# Designing a helical minibinder against a Stackebrandtia hydrolase

Our target is an alpha/beta hydrolase from Stackebrandtia, possibly one domain of the full protein.

Target sequence: MSMRRIVSIPGMNFGPHQPLLFLVRLAAKARNLPCDALTWEDDPASPGGSDELCSGWVNDRVGTRLAELPDEPVLLAGKSLGSYASVIAAERDLPAIWFTPLLGSSIITAALAKASAPMLLIGGTGDSTWDSDVARRLSPHVLEIPDADHGLVVPDRPLADYGATLGRVGTAVEDFLDRLS

Starting design: SREEEEFLEWARLLAEVLAEYRERRANGDGAGDEEDLRVMRFLERLLREWKKDYRKDGRFSEAEV

Predicted structure:
């Protein structure tokens, strides 16, 4: 294992406290791995409306944060908008975890297709931004939650189902990190 | 703030999910099911650490305890 640090990249309306990215912080803590969690809350600029503008916005910020960190192996974990960081992951051969990646983006799918480092893709079949066939062509490591939406919630189901979903996600994250160790 | 509102909504949801798992175990539903126990322990740790992070941040109200 060469990974020394995790950097998490949130979605537009989700900070580092959202349950999915927080699962990564917990898994890192259990493994004595530093986790640098980005947030957009204090950023006065918002991403643009196009694929290109979102990619530039996210990757400028991720690139800046990575330049401030020790020159050590990093795993990137991104949620939704944060999956634009797949561009940097592909360029720098970084392993990654992508929660509900925006698979309708040609920039993101091209970056994921170029990636040579292992990546875990997690998504719901009820999420319009997710494409099962695309995800499985891009990575052998896919966790798919049937009928789950962009928050990985299955509508109109008992609350215990969400607990089971978070447990499955947490297990997949821990297993993936252990495989890289 | 928007992040605070989303945090509180998620904290409430997770607390409700955990309460449902605790109720299932108290009623004997799934008693001895190691997967349910692992999920419950995982959720307890998640919610505990999440509340600590929330309080440490100082920007959030204490209403969700």
């Amino acid at each position: 294992m060469s990974m020394r640090r995790i950097v998490s990249i949130p979605g537009m309306n989700f900070g580092p406290h959202q349950p999915l990215l927080f699962l990564v912080r917990l898994a890192a803590k259990a493994r004595n791995l530093p986790c640098d969690a980005l947030t957009w809350e204090d950023d006065p600029a918002s991403p643009g409306g196009s694929d290109e503008l979102c990619s530039g916005w996210v990757n400028d910020r991720v690139g800046t944060r990575l330049a401030e960190l020790p020159d050590e192996p990093v795993l990137l974990a991104g949620k939704s908008l944060g999956s634009y960081a797949s561009v940097i992951a592909a360029e720098r051969d970084l392993p990654a975890i992508w929660f509900t990646p925006l698979l309708g983006s040609s920039i993101i799918t091209a970056a994921l297709a170029k990636a040579s480092a292992p990546m875990l893709l997690i998504g719901g079949t009820g999420d319009s931004t997710w494409d099962s066939d695309v995800a499985r062509r891009l990575s052998p490591h896919v966790l798919e939650i049937p009928d789950a939406d962009h928050g990985l919630v299955v509508p109109d189901r008992p609350l215990a189902d969400y607990g089971a979903t978070l447990g499955r996600v947490g297990t997949a994250v821990e297993d993936f990190l252990d495989r890289l160790s | 703030s928007r992040e605070e509102e989303e945090f509180l909504e998620w904290a409430r949801l997770l607390a409700e999910v955990l309460a449902e798992y605790r109720e299932r175990r108290a009623n004997g539903d799934g008693a001895g099911d190691e997967e349910d126990l692992r999920v419950m322990r995982f959720l307890e740790r998640l919610l505990r650490e999440w509340k600590k992070d929330y309080r440490k941040d100082g920007r959030f109200s204490e209403a969700e305890v």

The starting design is a 65-residue minibinder built around two helices, and it has no well-defined position on the target. All structures and outcomes here are computed predictions, untested by experiment. At each step, a script edits the best design so far, which we call the working design, and the variant is compared with it.

## Step 1: E3R and R24E

Predicted binding affinity following E3R and R24E turns out lower. These edits reverse two charges on the binder's first helix, leaving the net charge unchanged. Neither version docks convincingly, so no contact explains the decline. We keep the starting design.

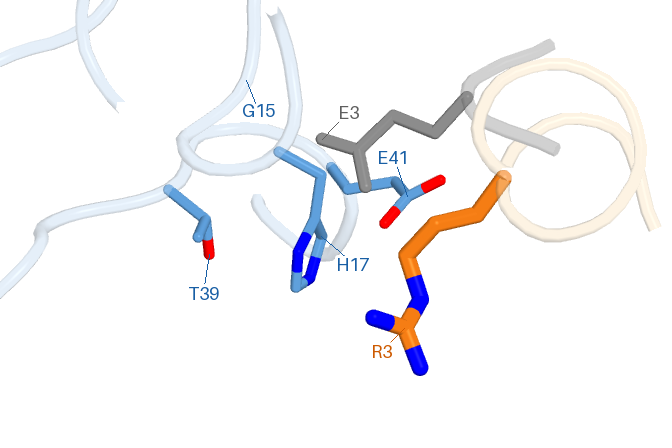
E3R near target Gly15, His17, Thr39 and Glu41, with the old side chain in gray, the new one in orange and target residues in blue. Only one of the repeated predictions is pictured each time, with dashes for its possible hydrogen bonds; the text goes by what most predictions agree on, which may be fewer bonds.

## Step 2: L46M

L46M likely makes the binder neither tighter nor looser than the working design. Methionine is a more flexible, unbranched substitute for leucine on the second helix. The binder's placement remains uncertain, and the edit is not kept.

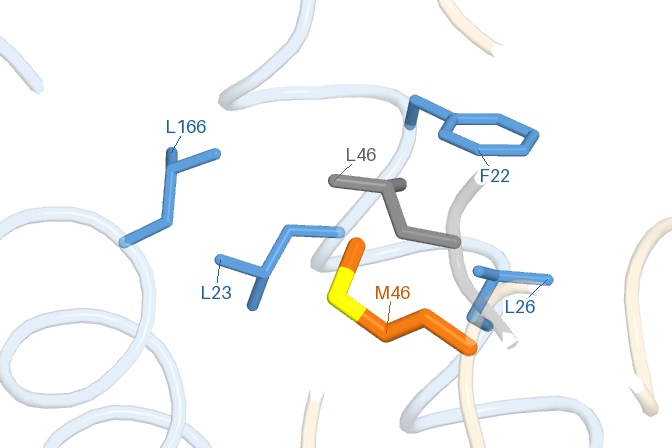
L46M with target Phe22, Leu23, Leu26 and Leu166.

## Step 3: F42G and E49W

Our model suggests that F42G and E49W together hinder recognition of the target. On the second helix, an aromatic side chain disappears and an acid becomes a bulky ring. Glycine tends to destabilize helices, which may contribute, but without a reliable pose we cannot assign a cause. Both edits are dropped.

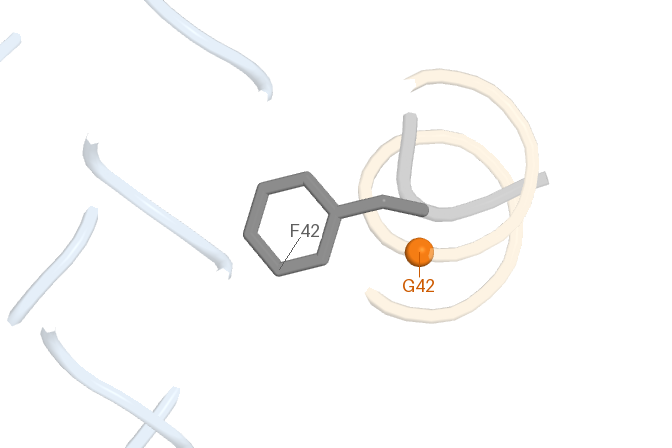
F42G, with the old binder laid onto the new pose and no target residue near enough to draw.

## Step 4: V17D and F42L

If V17D and F42L are made, binding to the target is likely to be poorer. The first helix gains a charge in place of a small hydrophobic group, and the second trades a ring for a smaller aliphatic side chain. There is still no settled interface to interpret, and the starting design stays.

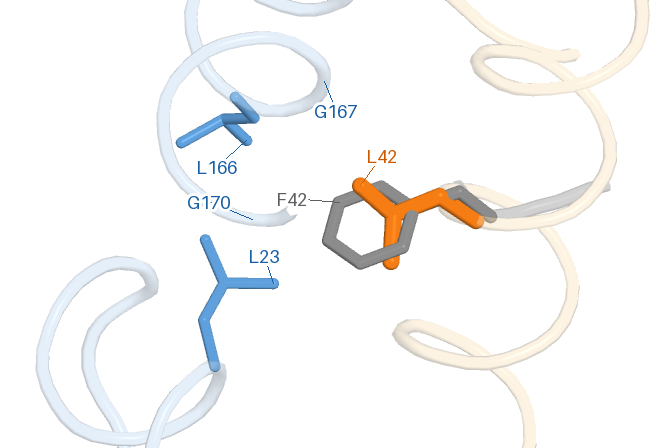
F42L with target Leu23, Leu166, Gly167 and Gly170.

## Step 5: Y21F and L46I

The variant with Y21F and L46I is predicted to be about as effective a binder as the working design. Both edits are conservative, removing a hydroxyl on the first helix and moving a side-chain branch on the second. The binder still finds no definite site, and neither edit is retained.

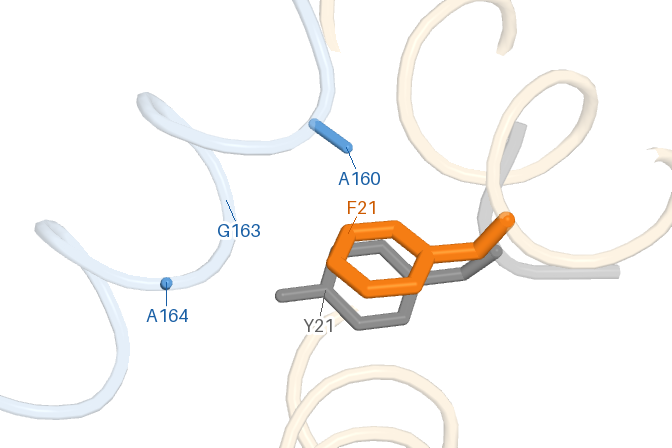
Y21F with target Ala160, Gly163 and Ala164.

## Step 6: L46M and W50Y

Computed binding affinity following L46M and W50Y turns out higher. The binder now takes up a defined position. Its Met46 lies against target Pro19, Phe22 and Leu23, a nonpolar patch suited to a flexible hydrophobic chain. One helical turn along, binder Tyr50 touches target His17 and Phe22 and hydrogen-bonds to the His17 backbone.

Since L46M alone changes little in step 2, the gain appears to need W50Y, although it may also depend on Met46. Tyrosine offers a ring for packing and a hydroxyl for anchoring to the backbone. This variant becomes the working design.

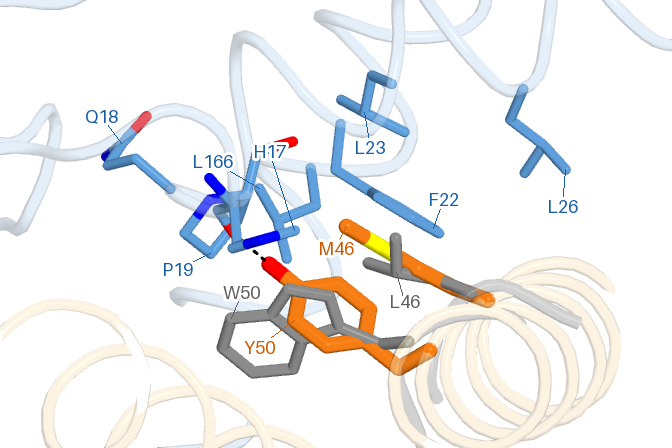
L46M and W50Y with target His17, Pro19, Phe22, Leu23 and neighbouring residues.

## Step 7: E3R and Y50Q

E3R with Y50Q likely makes the binder looser than the working design. Before the edits, binder Glu3 hydrogen-bonds to target His17 and Thr39 and to Glu41 through a backbone contact, but also sits close to the negative charge of Glu41. Arginine might seem a better partner for that acid, yet the variant loses its defined pose. Glutamine also removes the ring at binder position 50, so either edit could be responsible. Neither is kept.

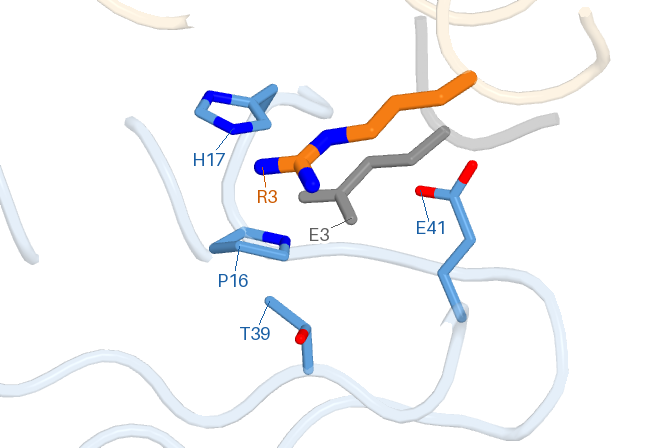
E3R with target Pro16, His17, Thr39 and Glu41.

## Step 8: R2L, V39T, R45L and Y50T

Our model suggests that R2L, V39T, R45L and Y50T together have little effect on recognition of the target. Binder Arg2 and Arg45 only graze the target, and the leucines replacing them make no lasting contact. Binder Thr50 loses the hydrogen bond to target His17 and merely brushes Phe22.

Meanwhile, binder position 39 shifts from target Gly163 and Ala164 to Gly167. Binder Tyr21 reaches target Ala164, Arg24 forms a salt bridge with target Asp161, and Arg38 meets target Thr171, while binder Glu3 loses contacts. Gains and losses plausibly cancel, and the working design is unchanged.

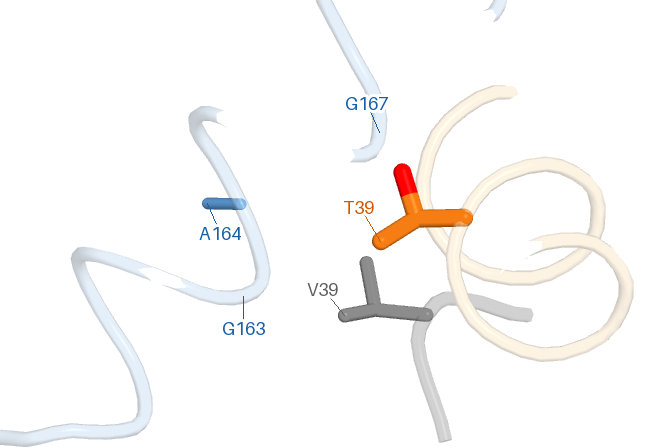
V39T with target Gly163, Ala164 and Gly167.

## Step 9: R2Q, E6M, L13F and Y50F

If R2Q, E6M, L13F and Y50F are made, binding is likely to be poorer. The binder no longer docks reliably. Methionine cannot reproduce the hydrogen bond from binder Glu6 to the target Gly15 backbone, and phenylalanine lacks the hydroxyl of Tyr50. Those losses are plausible causes, but the set also enlarges binder Leu13, which rests on target Tyr162, and replaces the peripheral Arg2. All four edits are discarded.

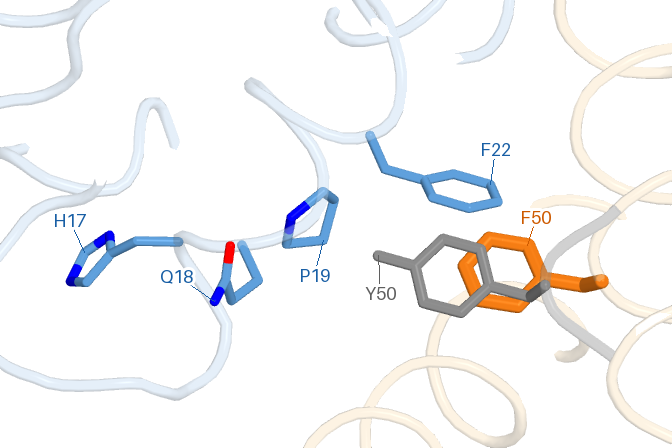
Y50F with target His17, Gln18, Pro19 and Phe22.

## Step 10: V17K and E20F

The variant with V17K and E20F is predicted to be a much weaker binder. In the working design, binder Val17 packs against target Leu159, while binder Glu20 hydrogen-bonds to the backbone of Leu159 and Ala160. Near the start of a helix, as here, exposed backbone NH groups suit a carboxylate. The edits put a charge at a hydrophobic contact and a nonpolar ring at a polar one, which may explain why the pose is lost. We retain Val17 and Glu20.

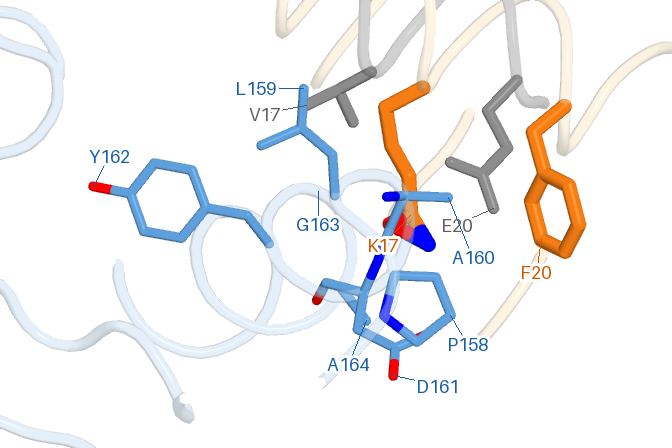
V17K and E20F with the target stretch from Pro158 to Ala164.

## Step 11: E49H

Predicted binding affinity following E49H turns out lower. Binder Glu49 lies against target Phe22 and Leu26 and forms a salt bridge with Lys29. Histidine keeps the packing but loses the bridge. Although binder Asp53 now pairs with Lys29, this apparently does not compensate, and binder Glu3 also loses its packing against target His17. Glu49 stays.

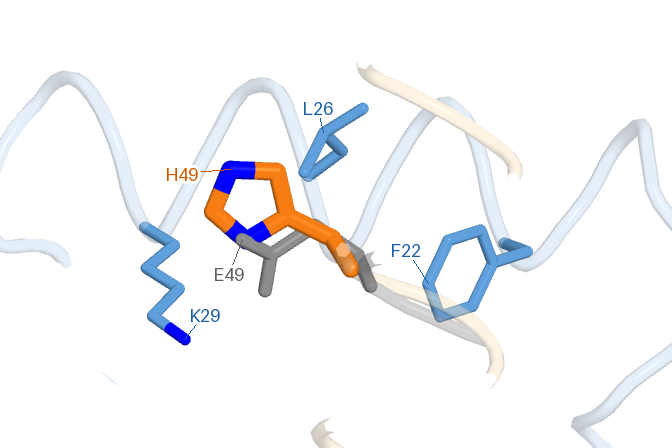
E49H with target Phe22, Leu26 and Lys29.

## Step 12: E49Y

E49Y likely makes the binder looser than the working design. This time no dependable pose remains. A ring might seem suitable beside target Phe22 and Leu26, but tyrosine, like histidine, offers Lys29 no negative charge. The two single edits suggest that this position favors an acid, and we again keep Glu49.

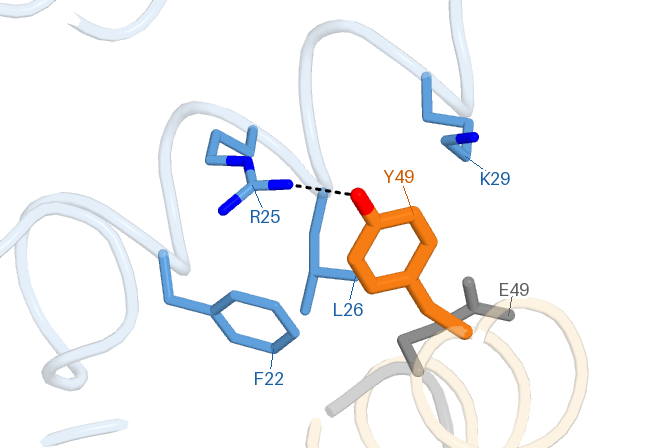
E49Y with target Phe22, Arg25, Leu26 and Lys29.

## Step 13: V39T

Our model suggests that V39T greatly enhances recognition of the target. Threonine is close to valine in shape, with a hydroxyl replacing one methyl group. As in step 8, the side chain moves from target Gly163 and Ala164 to Gly167, and binder Tyr21 meets Ala164. Binder Val17 now touches target Tyr162 as Leu13 leaves it, and binder Trp10 trades target Phe14 for His17, which Glu3 stops packing against.

No hydrogen bond from the new hydroxyl is seen, so the benefit may come from a better seating of the helices. The result also suggests that the other three edits in step 8 collectively mask this gain. V39T is carried forward.

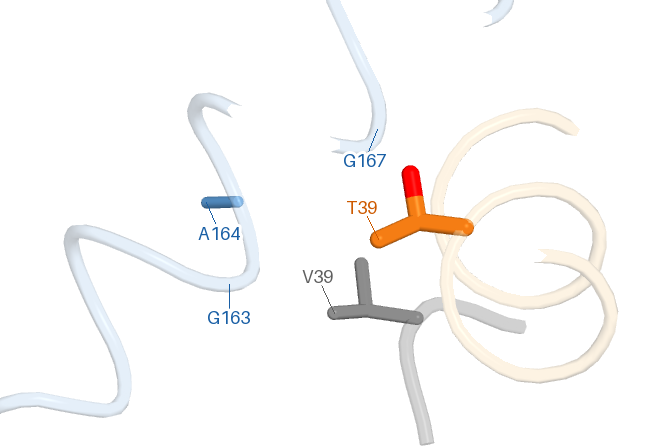
V39T beside target Gly163, Ala164 and Gly167.

## Step 14: W10N and L14M

If W10N and L14M are made, binding to the target is likely to be better. Binder Asn10 touches the same target residues as the much larger tryptophan: His17, Gln18 and Pro19. Binder Leu14 scarcely reaches target Leu166, whereas Met14 packs against both Leu166 and Pro19.

Nearby, binder Glu6 gains a hydrogen bond to target Gln18, and Glu3 bonds to His17 while losing contacts with target Pro16, Thr39 and Glu41. Methionine's longer reach and reduced bulk at position 10 could both help. The edits join the working design together.

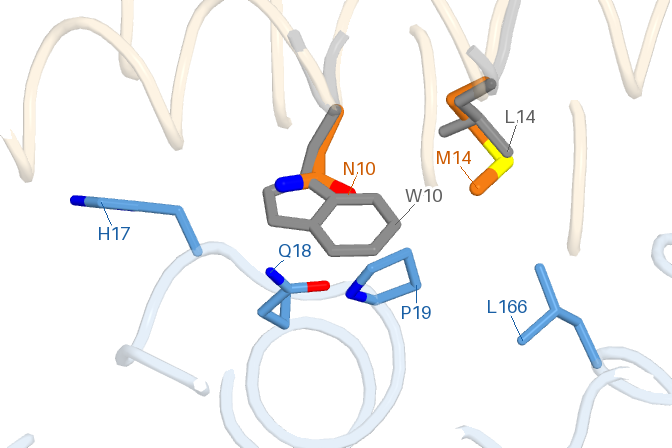
W10N and L14M with target His17, Gln18, Pro19 and Leu166.

## Step 15: E6A and Y50F

The variant with E6A and Y50F is predicted to be a far weaker binder. Binder Glu6 hydrogen-bonds to target Gln18 and the backbone of Gly15 and His17, whereas alanine makes no stable contact. Binder Phe50 packs against target His17 and Phe22 but cannot make tyrosine's backbone hydrogen bond.

As in step 9, both polar anchors to this target loop are removed at once. Ring packing seems insufficient to replace them, though we cannot divide the loss between the edits. Neither is kept.

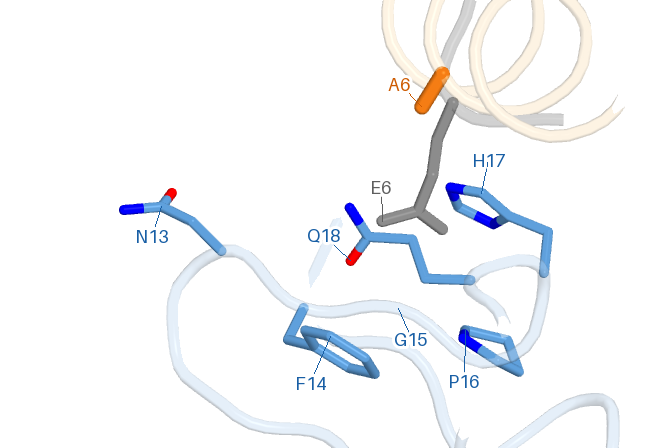
E6A with the target stretch from Asn13 to Gln18.

## Step 16: E3L, F42L, D57M and E64K

Computed binding affinity following E3L, F42L, D57M and E64K turns out higher. Binder Leu3 still packs against target His17, giving up the hydrogen bonds of Glu3 but also its likely repulsion with target Glu41. Binder Leu42 keeps contact with target Leu23 and exchanges Leu166 and Gly170 for Gly167. Binder Met46 now reaches Leu166, perhaps using room vacated by the ring.

Binder Glu6 lets go of target Gly15, and Asn10 of Gln18. Binder positions 57, on the second helix, and 64, in the tail, make no persistent target contact before or after. No edit can be credited individually, and all four are kept.

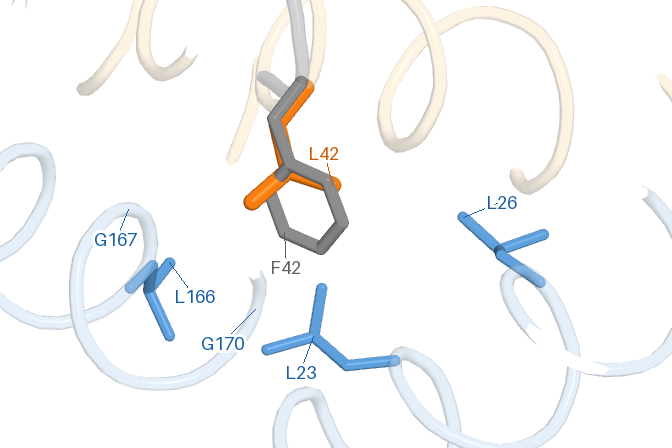
F42L with target Leu23, Leu26, Leu166, Gly167 and Gly170.

## The final design

The step 16 variant is the best overall. It carries E3L, W10N, L14M, V39T, F42L, L46M, W50Y, D57M and E64K, has a confidently modelled interface, and is predicted to bind far better than the starting design.

Final sequence: SRLEEEFLENARLMAEVLAEYRERRANGDGAGDEEDLRTMRLLERMLREYKKDYRKMGRFSEAKV

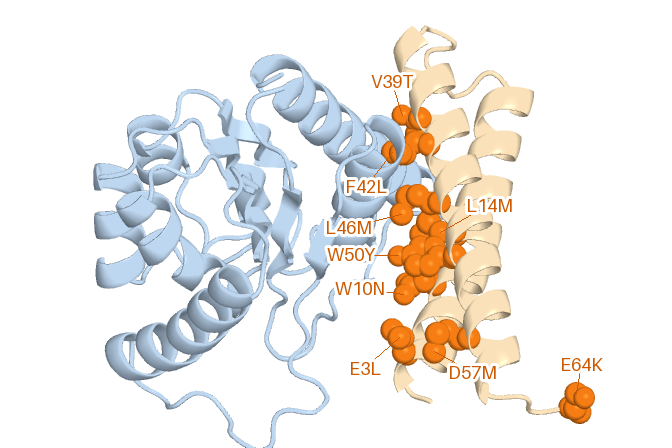
The whole final complex, with the target in pale blue, the binder in pale orange and side chains that differ from the start as orange spheres.

## What this target wants from a binder

The predictions favor a hydrophobic centre with polar edges. Binder Met14, Leu42, Leu43 and Met46 supply aliphatic side chains to the patch formed by target Pro19, Leu23, Leu26 and Leu166. Along the target helix from Leu159 to Gly167, the favored design places hydrophobic Val17, aromatic Tyr21 and small Thr39, the clearest single improvement.

At the edges, the predictions favor hydrogen-bonding groups: binder Tyr50 for the target His17 backbone, Glu6 for Gln18 and Glu20 for the Leu159 backbone. Binder Leu3 and Phe7 add packing against His17. Charges are largely complementary, with binder Glu49 and Asp53 meeting target Lys29 and Arg25. Binder Arg24 pairs with target Asp161, Arg38 with Glu174 and Asp175, and Arg45 with Glu174, although these pairs are not tested individually.

The predictions argue against replacing binder Glu49 with a neutral ring, removing the hydrogen-bonding groups at positions 6 and 50 together, or combining a positive charge at 17 with an aromatic ring at 20.